# Designing a nanobody against a putative zinc-finger domain

The binder covers a mostly helical surface where aromatic and leucine side chains lie beside several acidic residues. That surface belongs to the target, a putative zinc-finger domain-containing protein from an Elusimicrobiota bacterium, and the sequence may represent just one domain of it.

Target sequence: MIIRCKDILNLLSDFFDDELDFKEEEFLFDHLYQCHRCLQIYNSYKQMLDLFHSLKPIKLEEDMRRSFHKWLHIEIKQIVIKKKYKKL

Starting nanobody (VHH): QVQLVESGGGLVQAGGSLRLSCAASGFTSDKYRLYWYRQAPGKEREWVAAIDIFLDVTRYADSVKGRFTISRDNAKNTVYLQMNSLKPEDTAVYYCNVNLYVGPGRYPNYWGQGTQVTVSA

Predicted complex (target, then binder):
């Protein structure tokens, strides 16, 4: 199975929640080893989660994680749109 | 040639601490996962902890969570296992294992020779 850049955000959310099975995790890691832009998204997501854990209000962590996840969807959508227009 | 050398084992009293090292050489990539396993006499080898060096992700077996911590020194290509609050049941030979990414679908494994940890009551 080939993982595309647009799929990465859902996989990252599930990965950090320990909800990926072994095959899904292998596909995610394969992609992150090869795709620099998705590695940057991974590192940003991980950094944000580490920061929220250090702040320690569980409700604030969930709200900010949801907002960061929405922001990443927008960034990934813009990557896909730019690739479409470059082809045209 | 890939080589893994464990060190830092020894004899320690229950409740004590040890830090194991796994020094890796013979490759330059940071795209690898390092596992710690242990094997007590007469028992099967069991997984203890893991780190993905490239993604900076750690995982621990339930039996060691909160007591063992992986850390690393990238300049020395060395991964450490800090073992605190040691119990006699932690007595085993500890091995490091590297799963090295060399291309899609290609993950050769390498093993060290092990280091003995003995925890006295």
């Amino acid at each position: 199975m080939i993982i595309r850049c647009k799929d990465i955000l859902n996989l990252l959310s599930d990965f950090f929640d320990d909800e990926l099975d072994f095959k899904e995790e292998e596909f995610l890691f394969d992609h992150l080893y090869q795709c620099h832009r998705c590695l940057q998204i991974y590192n940003s997501y991980k950094q944000m989660l580490d920061l929220f854990h250090s702040l320690k209000p569980i409700k604030l962590e969930e709200d900010m994680r949801r907002s960061f996840h929405k922001w990443l969807h927008i960034e990934i959508k813009q990557i896909v749109i730019k690739k479409k227009y470059k082809k045209l | 040639q890939v080589q893994l050398v464990e060190s830092g084992g020894g004899l320690v009293q229950a409740g004590g601490s040890l830090r194991l090292s796994c020094a890796a050489s013979g490759f330059t990539s940071d795209k690898y996962r390092l596992y710690w396993y242990r094997q007590a006499p007469g028992k099967e080898r069991e997984w203890v902890a893991a780190i993905d060096i490239f993604l900076d992700v750690t995982r621990y077996a339930d039996s060691v969570k909160g007591r063992f911590t992986i850390s690393r020194d990238n300049a020395k290509n060395t991964v450490y296992l800090q073992m605190n609050s040691l119990k006699p049941e932690d007595t085993a030979v500890y091995y490091c294992n590297v799963n090295l990414y060399v291309g899609p679908g290609r993950y050769p494994n390498y093993w060290g020779q092990g280091t003995q940890v003995t925890v006295s009551a």

Every structure and binding outcome here is a computer prediction, not a measurement. Residues are numbered sequentially along each chain, not by an antibody scheme. Each design alters the parent sequence, meaning the best one so far, and is compared with it.

## 1. What does D52G + F54D do?

In the binder's CDR2, Asp52 hydrogen-bonds to target Tyr33, while Phe54 rests against target Tyr33 and Leu39.

The design comes out behind in the prediction, with no reliable bound arrangement. Glycine cannot make the side-chain hydrogen bond, and aspartate puts a charge against a nonpolar surface. Either could be responsible.

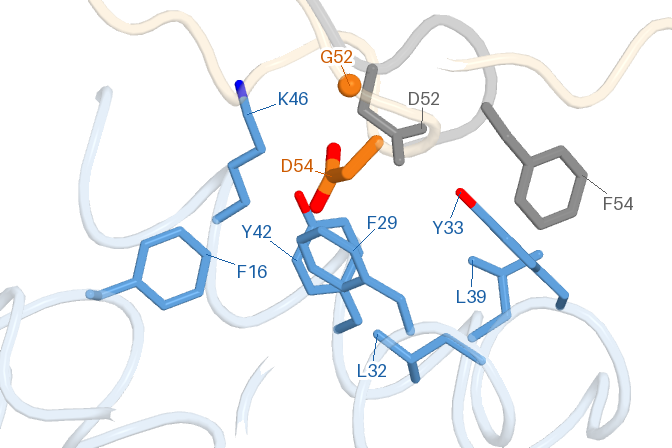
D52G + F54D is overlaid on the parent's pose near target Tyr33 and Leu39, with old side chains gray, new ones orange and target residues blue. Each close-up shows one of several predicted models, with close polar atoms joined by dashes; a bond that most other predictions lack is treated as absent in the text.

## 2. What happens with D56Q?

Asp56, also in CDR2, forms a salt bridge and a backbone hydrogen bond with target Lys46.

The calculation finds little difference, so the parent sequence stays. Gln56 only grazes Lys46, while binder Arg33 gains a salt bridge to target Glu25. The link to Lys46 may be dispensable, or the new pairing may offset its loss.

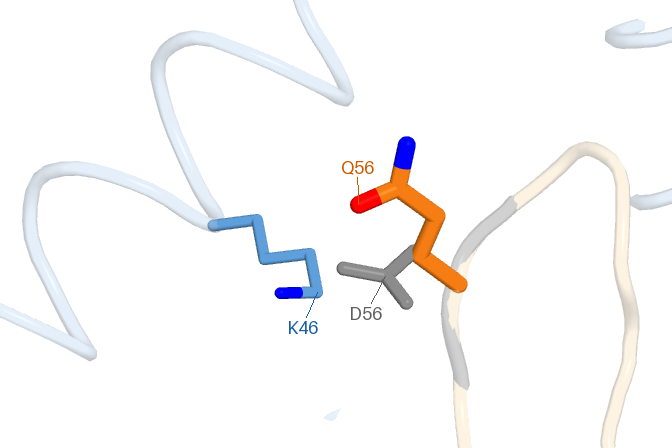
D56Q is shown with target Lys46.

## 3. How does R33D fare?

The binder's Arg33, in CDR1, lies against target Phe29.

This change is disfavored by the calculation, and no dependable pose emerges. Target Glu25, Glu26 and Asp30 share this part of the surface, so a new negative charge is plausibly repelled.

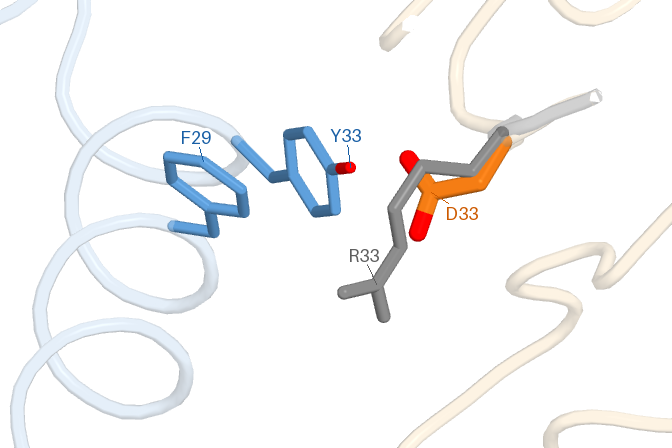
R33D is overlaid on the parent's pose beside target Phe29 and Tyr33.

## 4. What comes of R33A + L55N?

Binder Arg33 touches target Phe29. Leu55, in CDR2, nestles among target Phe29, Leu32, Tyr33 and Tyr42, with a backbone hydrogen bond to Tyr42.

The pair falls behind in the prediction, and the binder's placement becomes uncertain. A polar asparagine seems poorly suited to leucine's hydrophobic niche, although its effect cannot be separated from that of the alanine.

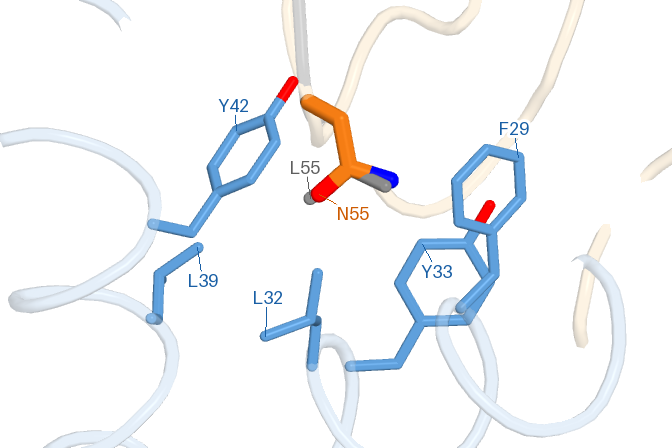
L55N is overlaid on the parent's pose among target Phe29, Leu32, Tyr33 and Tyr42.

## 5. What is the effect of V57T?

Val57 in CDR2 sits against target Phe15.

The prediction is essentially unchanged, and the parent sequence is kept. Threonine has much the same shape as valine, which probably explains why it still contacts Phe15. The salt bridge from binder Asp56 to target Lys46 disappears without evident cost.

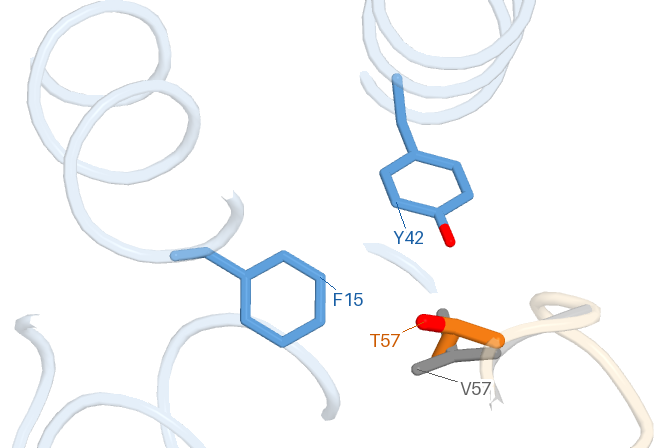
V57T is shown with target Phe15 and Tyr42.

## 6. Where does D56E lead?

This change lengthens the acidic binder residue that pairs with target Lys46.

Design and parent finish about level in the calculation, so the change is not kept. Despite retaining the charge, Glu56 hardly reaches Lys46. Together with D56Q and V57T, this suggests that the salt bridge adds little, as is common for ion pairs exposed to water.

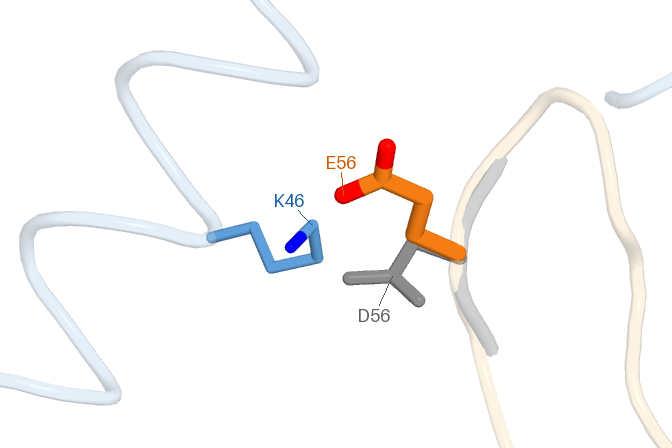
D56E is shown with target Lys46.

## 7. What does K31V + R59Y do?

Lys31 in CDR1 hydrogen-bonds to the backbone of target Tyr33. Arg59 in CDR2 forms salt bridges with target Asp18 and Glu25.

The calculation disfavors the design and cannot place it with confidence. Valine has no side-chain hydrogen-bond donor, and tyrosine cannot form salt bridges. Losing positive charge opposite an acidic surface is a likely cause, though neither change is tested alone.

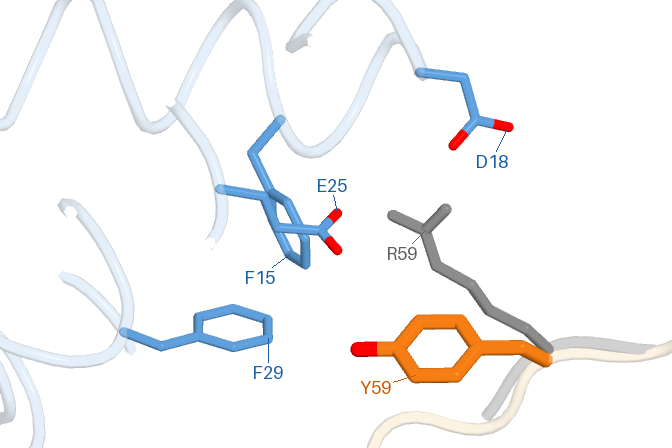
R59Y is overlaid on the parent's pose near target Phe15, Asp18 and Glu25.

## 8. How does F54E + Y101A fare?

Binder Phe54 contacts target Tyr33 and Leu39, and Tyr101 in CDR3 also leans on target Tyr33.

This design comes out behind in the prediction, without a trustworthy pose. It removes both rings from around target Tyr33 and brings a charge toward target Leu39. Lost aromatic packing is a reasonable explanation, but each change's share is unknown.

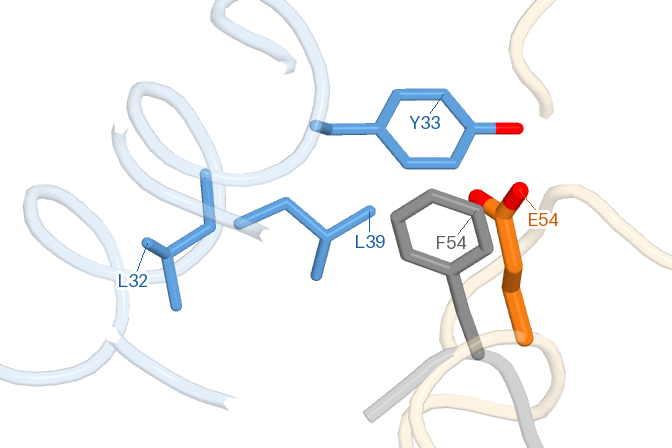
F54E is shown with target Leu32, Tyr33 and Leu39.

## 9. What happens with L55I?

Binder Leu55 occupies the niche lined by target Phe29, Leu32, Tyr33 and Tyr42.

Neither version is clearly favored by the calculation, and leucine stays. Ile55 keeps the same neighbors and the backbone hydrogen bond to Tyr42. The niche apparently accepts either branched hydrophobic side chain of this size.

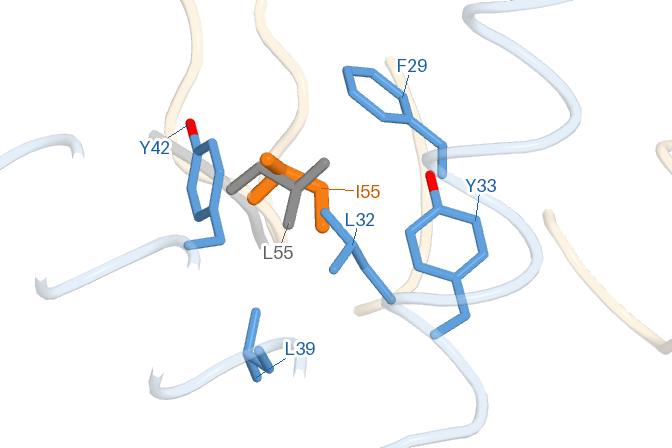
L55I is shown among target Phe29, Leu32, Tyr33 and Tyr42.

## 10. What comes of R33G?

Here the binder gives up the Arg33 side chain that rests on target Phe29.

The result is a tie in the prediction, leaving the parent sequence in place. Gly33 makes no lasting contact with the target, so arginine's packing seems optional. R33D therefore probably suffers from what it adds, and suspicion in design 4 shifts toward L55N, although alanine itself is not tested alone.

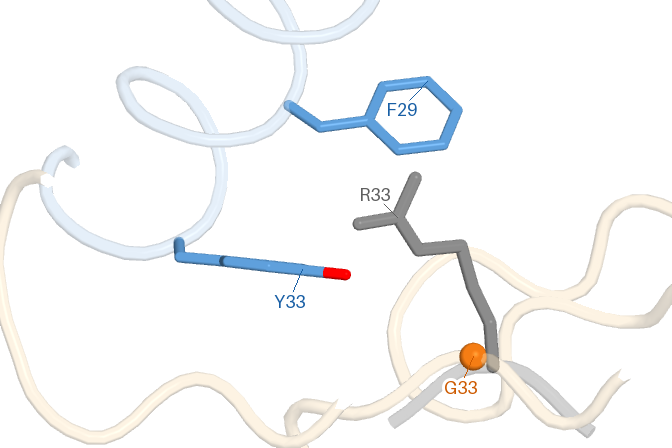
R33G is shown near target Phe29 and Tyr33.

## 11. Where does R33Y lead?

An aromatic ring replaces binder Arg33 next to target Phe29.

Tyrosine is disfavored by the calculation, which finds no convincing pose. Since glycine is tolerated, the missing arginine is unlikely to be the whole cause. A broad, rigid ring may crowd a space that a flexible chain can fit.

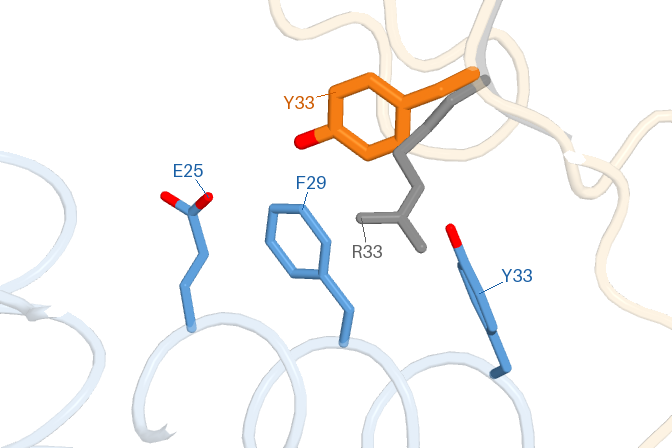
R33Y is shown with target Glu25, Phe29 and Tyr33.

## 12. What is the effect of P104W?

Pro104 in CDR3 touches target Gln34.

The design draws level with its parent in the prediction and is not carried forward. Trp104 finds no stable contact, while binder Tyr101 now meets target Gln34 and binder Val57 meets target Phe29. Position 104 appears to offer little packing, even for a large ring.

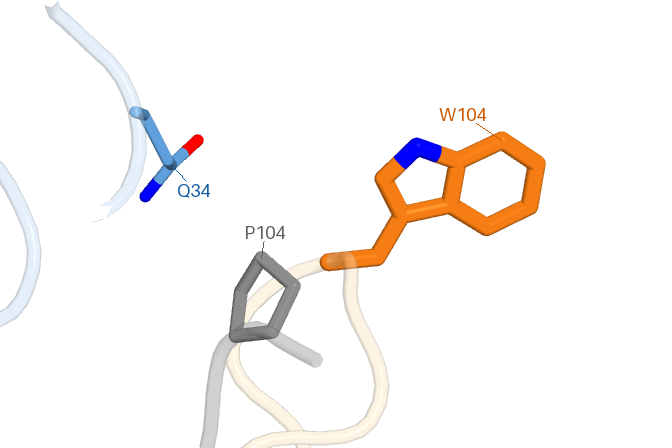
P104W is shown with target Gln34.

## 13. What does V57F do?

Binder Val57 presents a small hydrophobic side chain to target Phe15.

The design comes out ahead in the prediction and becomes the parent sequence. Phe57 keeps the contact with Phe15 and also reaches target Phe29. The larger ring probably covers aromatic surface that valine and threonine are too short to cover well.

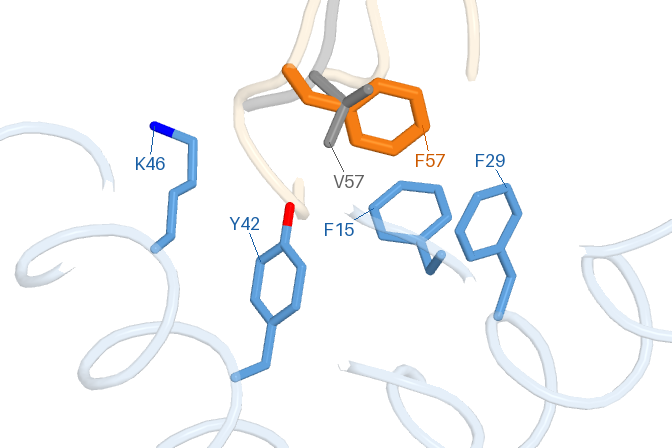
V57F is shown with target Phe15, Phe29, Tyr42 and Lys46.

## 14. How does L55M fare?

In the new parent, binder Leu55 still sits among target Phe29, Leu32, Tyr33 and Tyr42, its backbone hydrogen-bonded to Tyr42.

Methionine comes out behind in the prediction. It keeps those neighbors and adds target Leu39, but the hydrogen bond is lost. Elsewhere, binder Lys31 settles against target Tyr33, and binder Arg33 pairs with target Glu25. Extra contacts need not mean a better fit: the longer, unbranched chain may displace the backbone that leucine and isoleucine hold in place.

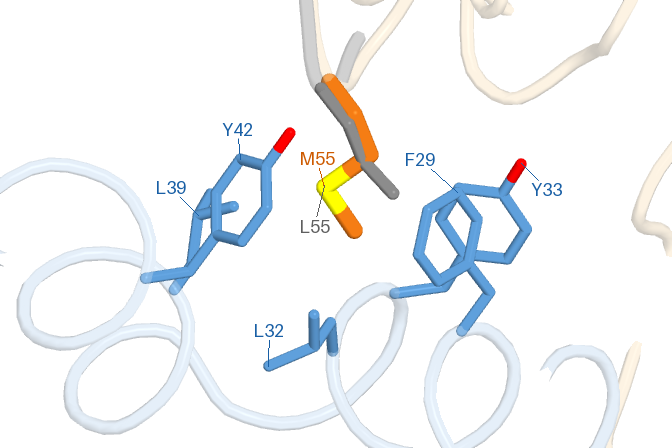
L55M is shown among target Phe29, Leu32, Tyr33, Leu39 and Tyr42.

## 15. What happens with F54Y + L55R?

Binder Phe54 covers target Tyr33 and Leu39, and its neighbor Leu55 fills the adjoining hydrophobic niche.

The calculation strongly disfavors this design, and no credible pose results. Burying arginine's charge among nonpolar side chains is the likelier problem, though the added hydroxyl at position 54 may also contribute.

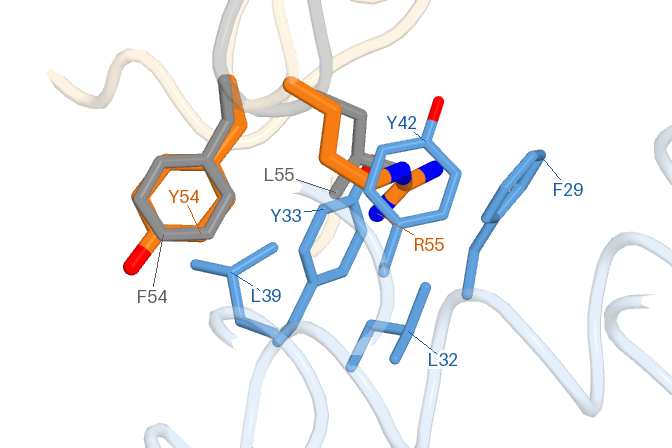
F54Y + L55R is shown with target Phe29, Leu32, Tyr33, Leu39 and Tyr42.

## 16. What comes of D52N + Y107R?

Binder Asp52 hydrogen-bonds to target Tyr33. Tyr107 in CDR3 hydrogen-bonds to target Asp30 and, in this parent, also lies against target Tyr33.

The design comes out far ahead in the prediction, and both changes enter the parent sequence. Asn52 preserves the hydrogen bond, while Arg107 lies along target Glu26 and forms salt bridges with it and with Asp30.

Nearby contacts shift too. Binder Phe57 trades target Phe29 for Phe16, and binder Leu55 leaves target Tyr33. Binder Lys31 gains packing against target Tyr33, as does binder Tyr101 against target Asp30. Both changes make the binder more positive opposite an acidic surface, so the likely electrostatic benefit cannot be assigned to either alone.

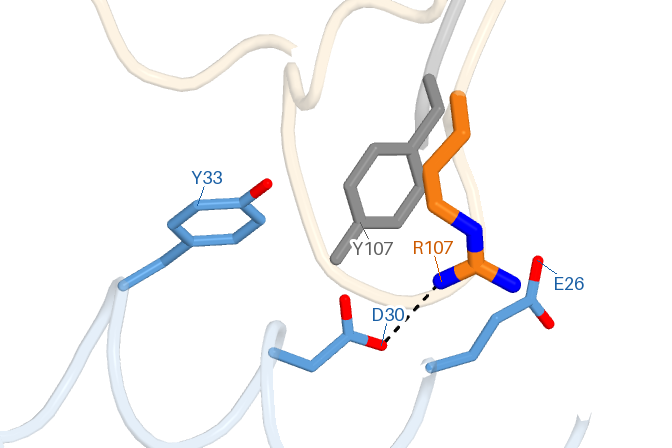
Y107R is shown with target Glu26, Asp30 and Tyr33.

## 17. Where does I53V + P104K lead?

Neither Ile53 in CDR2 nor Pro104 in CDR3 has a persistent target contact in the current parent.

The pair is favored by the calculation and is carried forward. Val53 and Lys104 also stay clear of the target, and binder Asp56 loses its backbone hydrogen bond to target Lys46. The contacts do not explain the gain. Altered loop shape or added positive charge might.

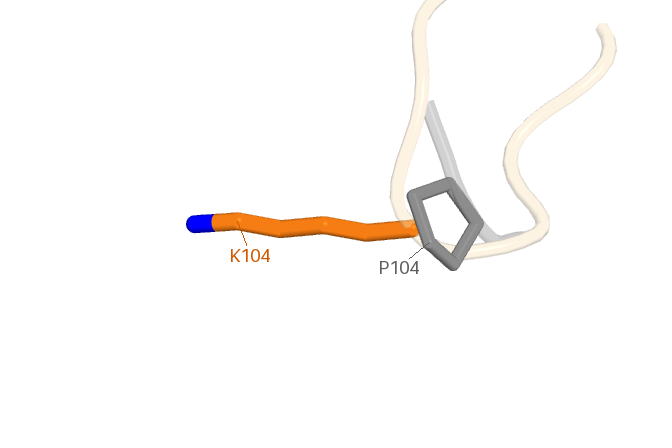
P104K is shown with no target residue close enough to be drawn.

## 18. What is the effect of Y32T + R33Q?

In CDR1, Tyr32 only brushes target Tyr33. Binder Arg33 rests on target Phe29 and now forms a salt bridge with target Glu26.

This design comes out behind in the prediction and is set aside. Thr32 remains marginal, and Gln33 keeps the Phe29 contact without the salt bridge. Binder Phe57 loses target Phe16, although binder Leu55 regains target Tyr33 and binder Asp56 regains both links to target Lys46. Arginine's charge may matter more than it did when glycine was tolerated, or Tyr32 may support the loop.

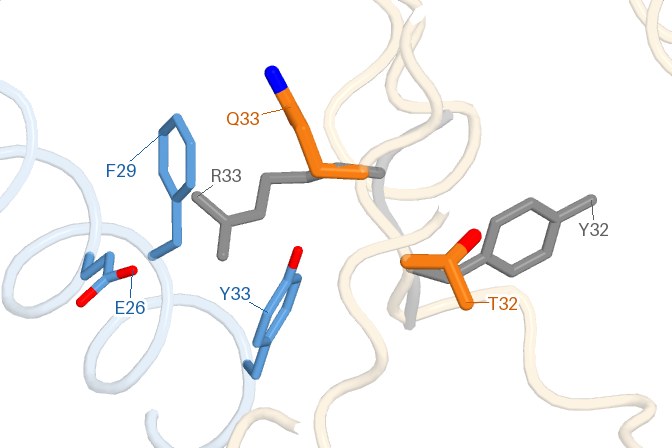
Y32T + R33Q is shown with target Glu26, Phe29 and Tyr33.

## What does this target want from a binder?

The best sequence overall is design 17, carrying D52N + I53V + V57F + P104K + Y107R. It comes out far ahead of the start in the prediction, with moderate confidence in the modelled interface.

Final sequence: QVQLVESGGGLVQAGGSLRLSCAASGFTSDKYRLYWYRQAPGKEREWVAAINVFLDFTRYADSVKGRFTISRDNAKNTVYLQMNSLKPEDTAVYYCNVNLYVGKGRRPNYWGQGTQVTVSA

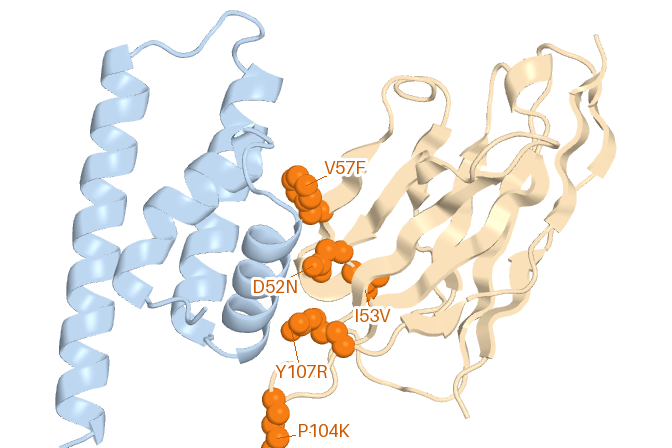
The final complex is shown with the target pale blue, the binder pale orange and side chains that differ from the start as orange spheres.

The predictions favor a hydrophobic center in CDR2. Binder position 55 suits leucine or isoleucine, packed among target Phe29, Leu32 and Tyr42 with a backbone hydrogen bond to Tyr42. Position 57 prefers phenylalanine, which ends up against target Phe15 and Phe16. Binder Phe54 and Tyr101 flank target Tyr33, while binder Asn52 and Lys31 hydrogen-bond to it, though these positions are tested only in combination.

Around that center, the predictions favor positive charge facing the target's acids. Binder Arg59 pairs with target Asp18 and Glu25, Arg107 with target Glu26 and Asp30, and Arg33 with target Glu26. This evidence also rests largely on paired changes. Binder position 56 looks permissive, and position 104 needs no direct contact.

The calculations advise against aspartate or tyrosine at binder position 33 and methionine at 55. Less directly, they also argue against polar or charged side chains at 55, acids at 54, and stripping away the rings and basic residues that face the target.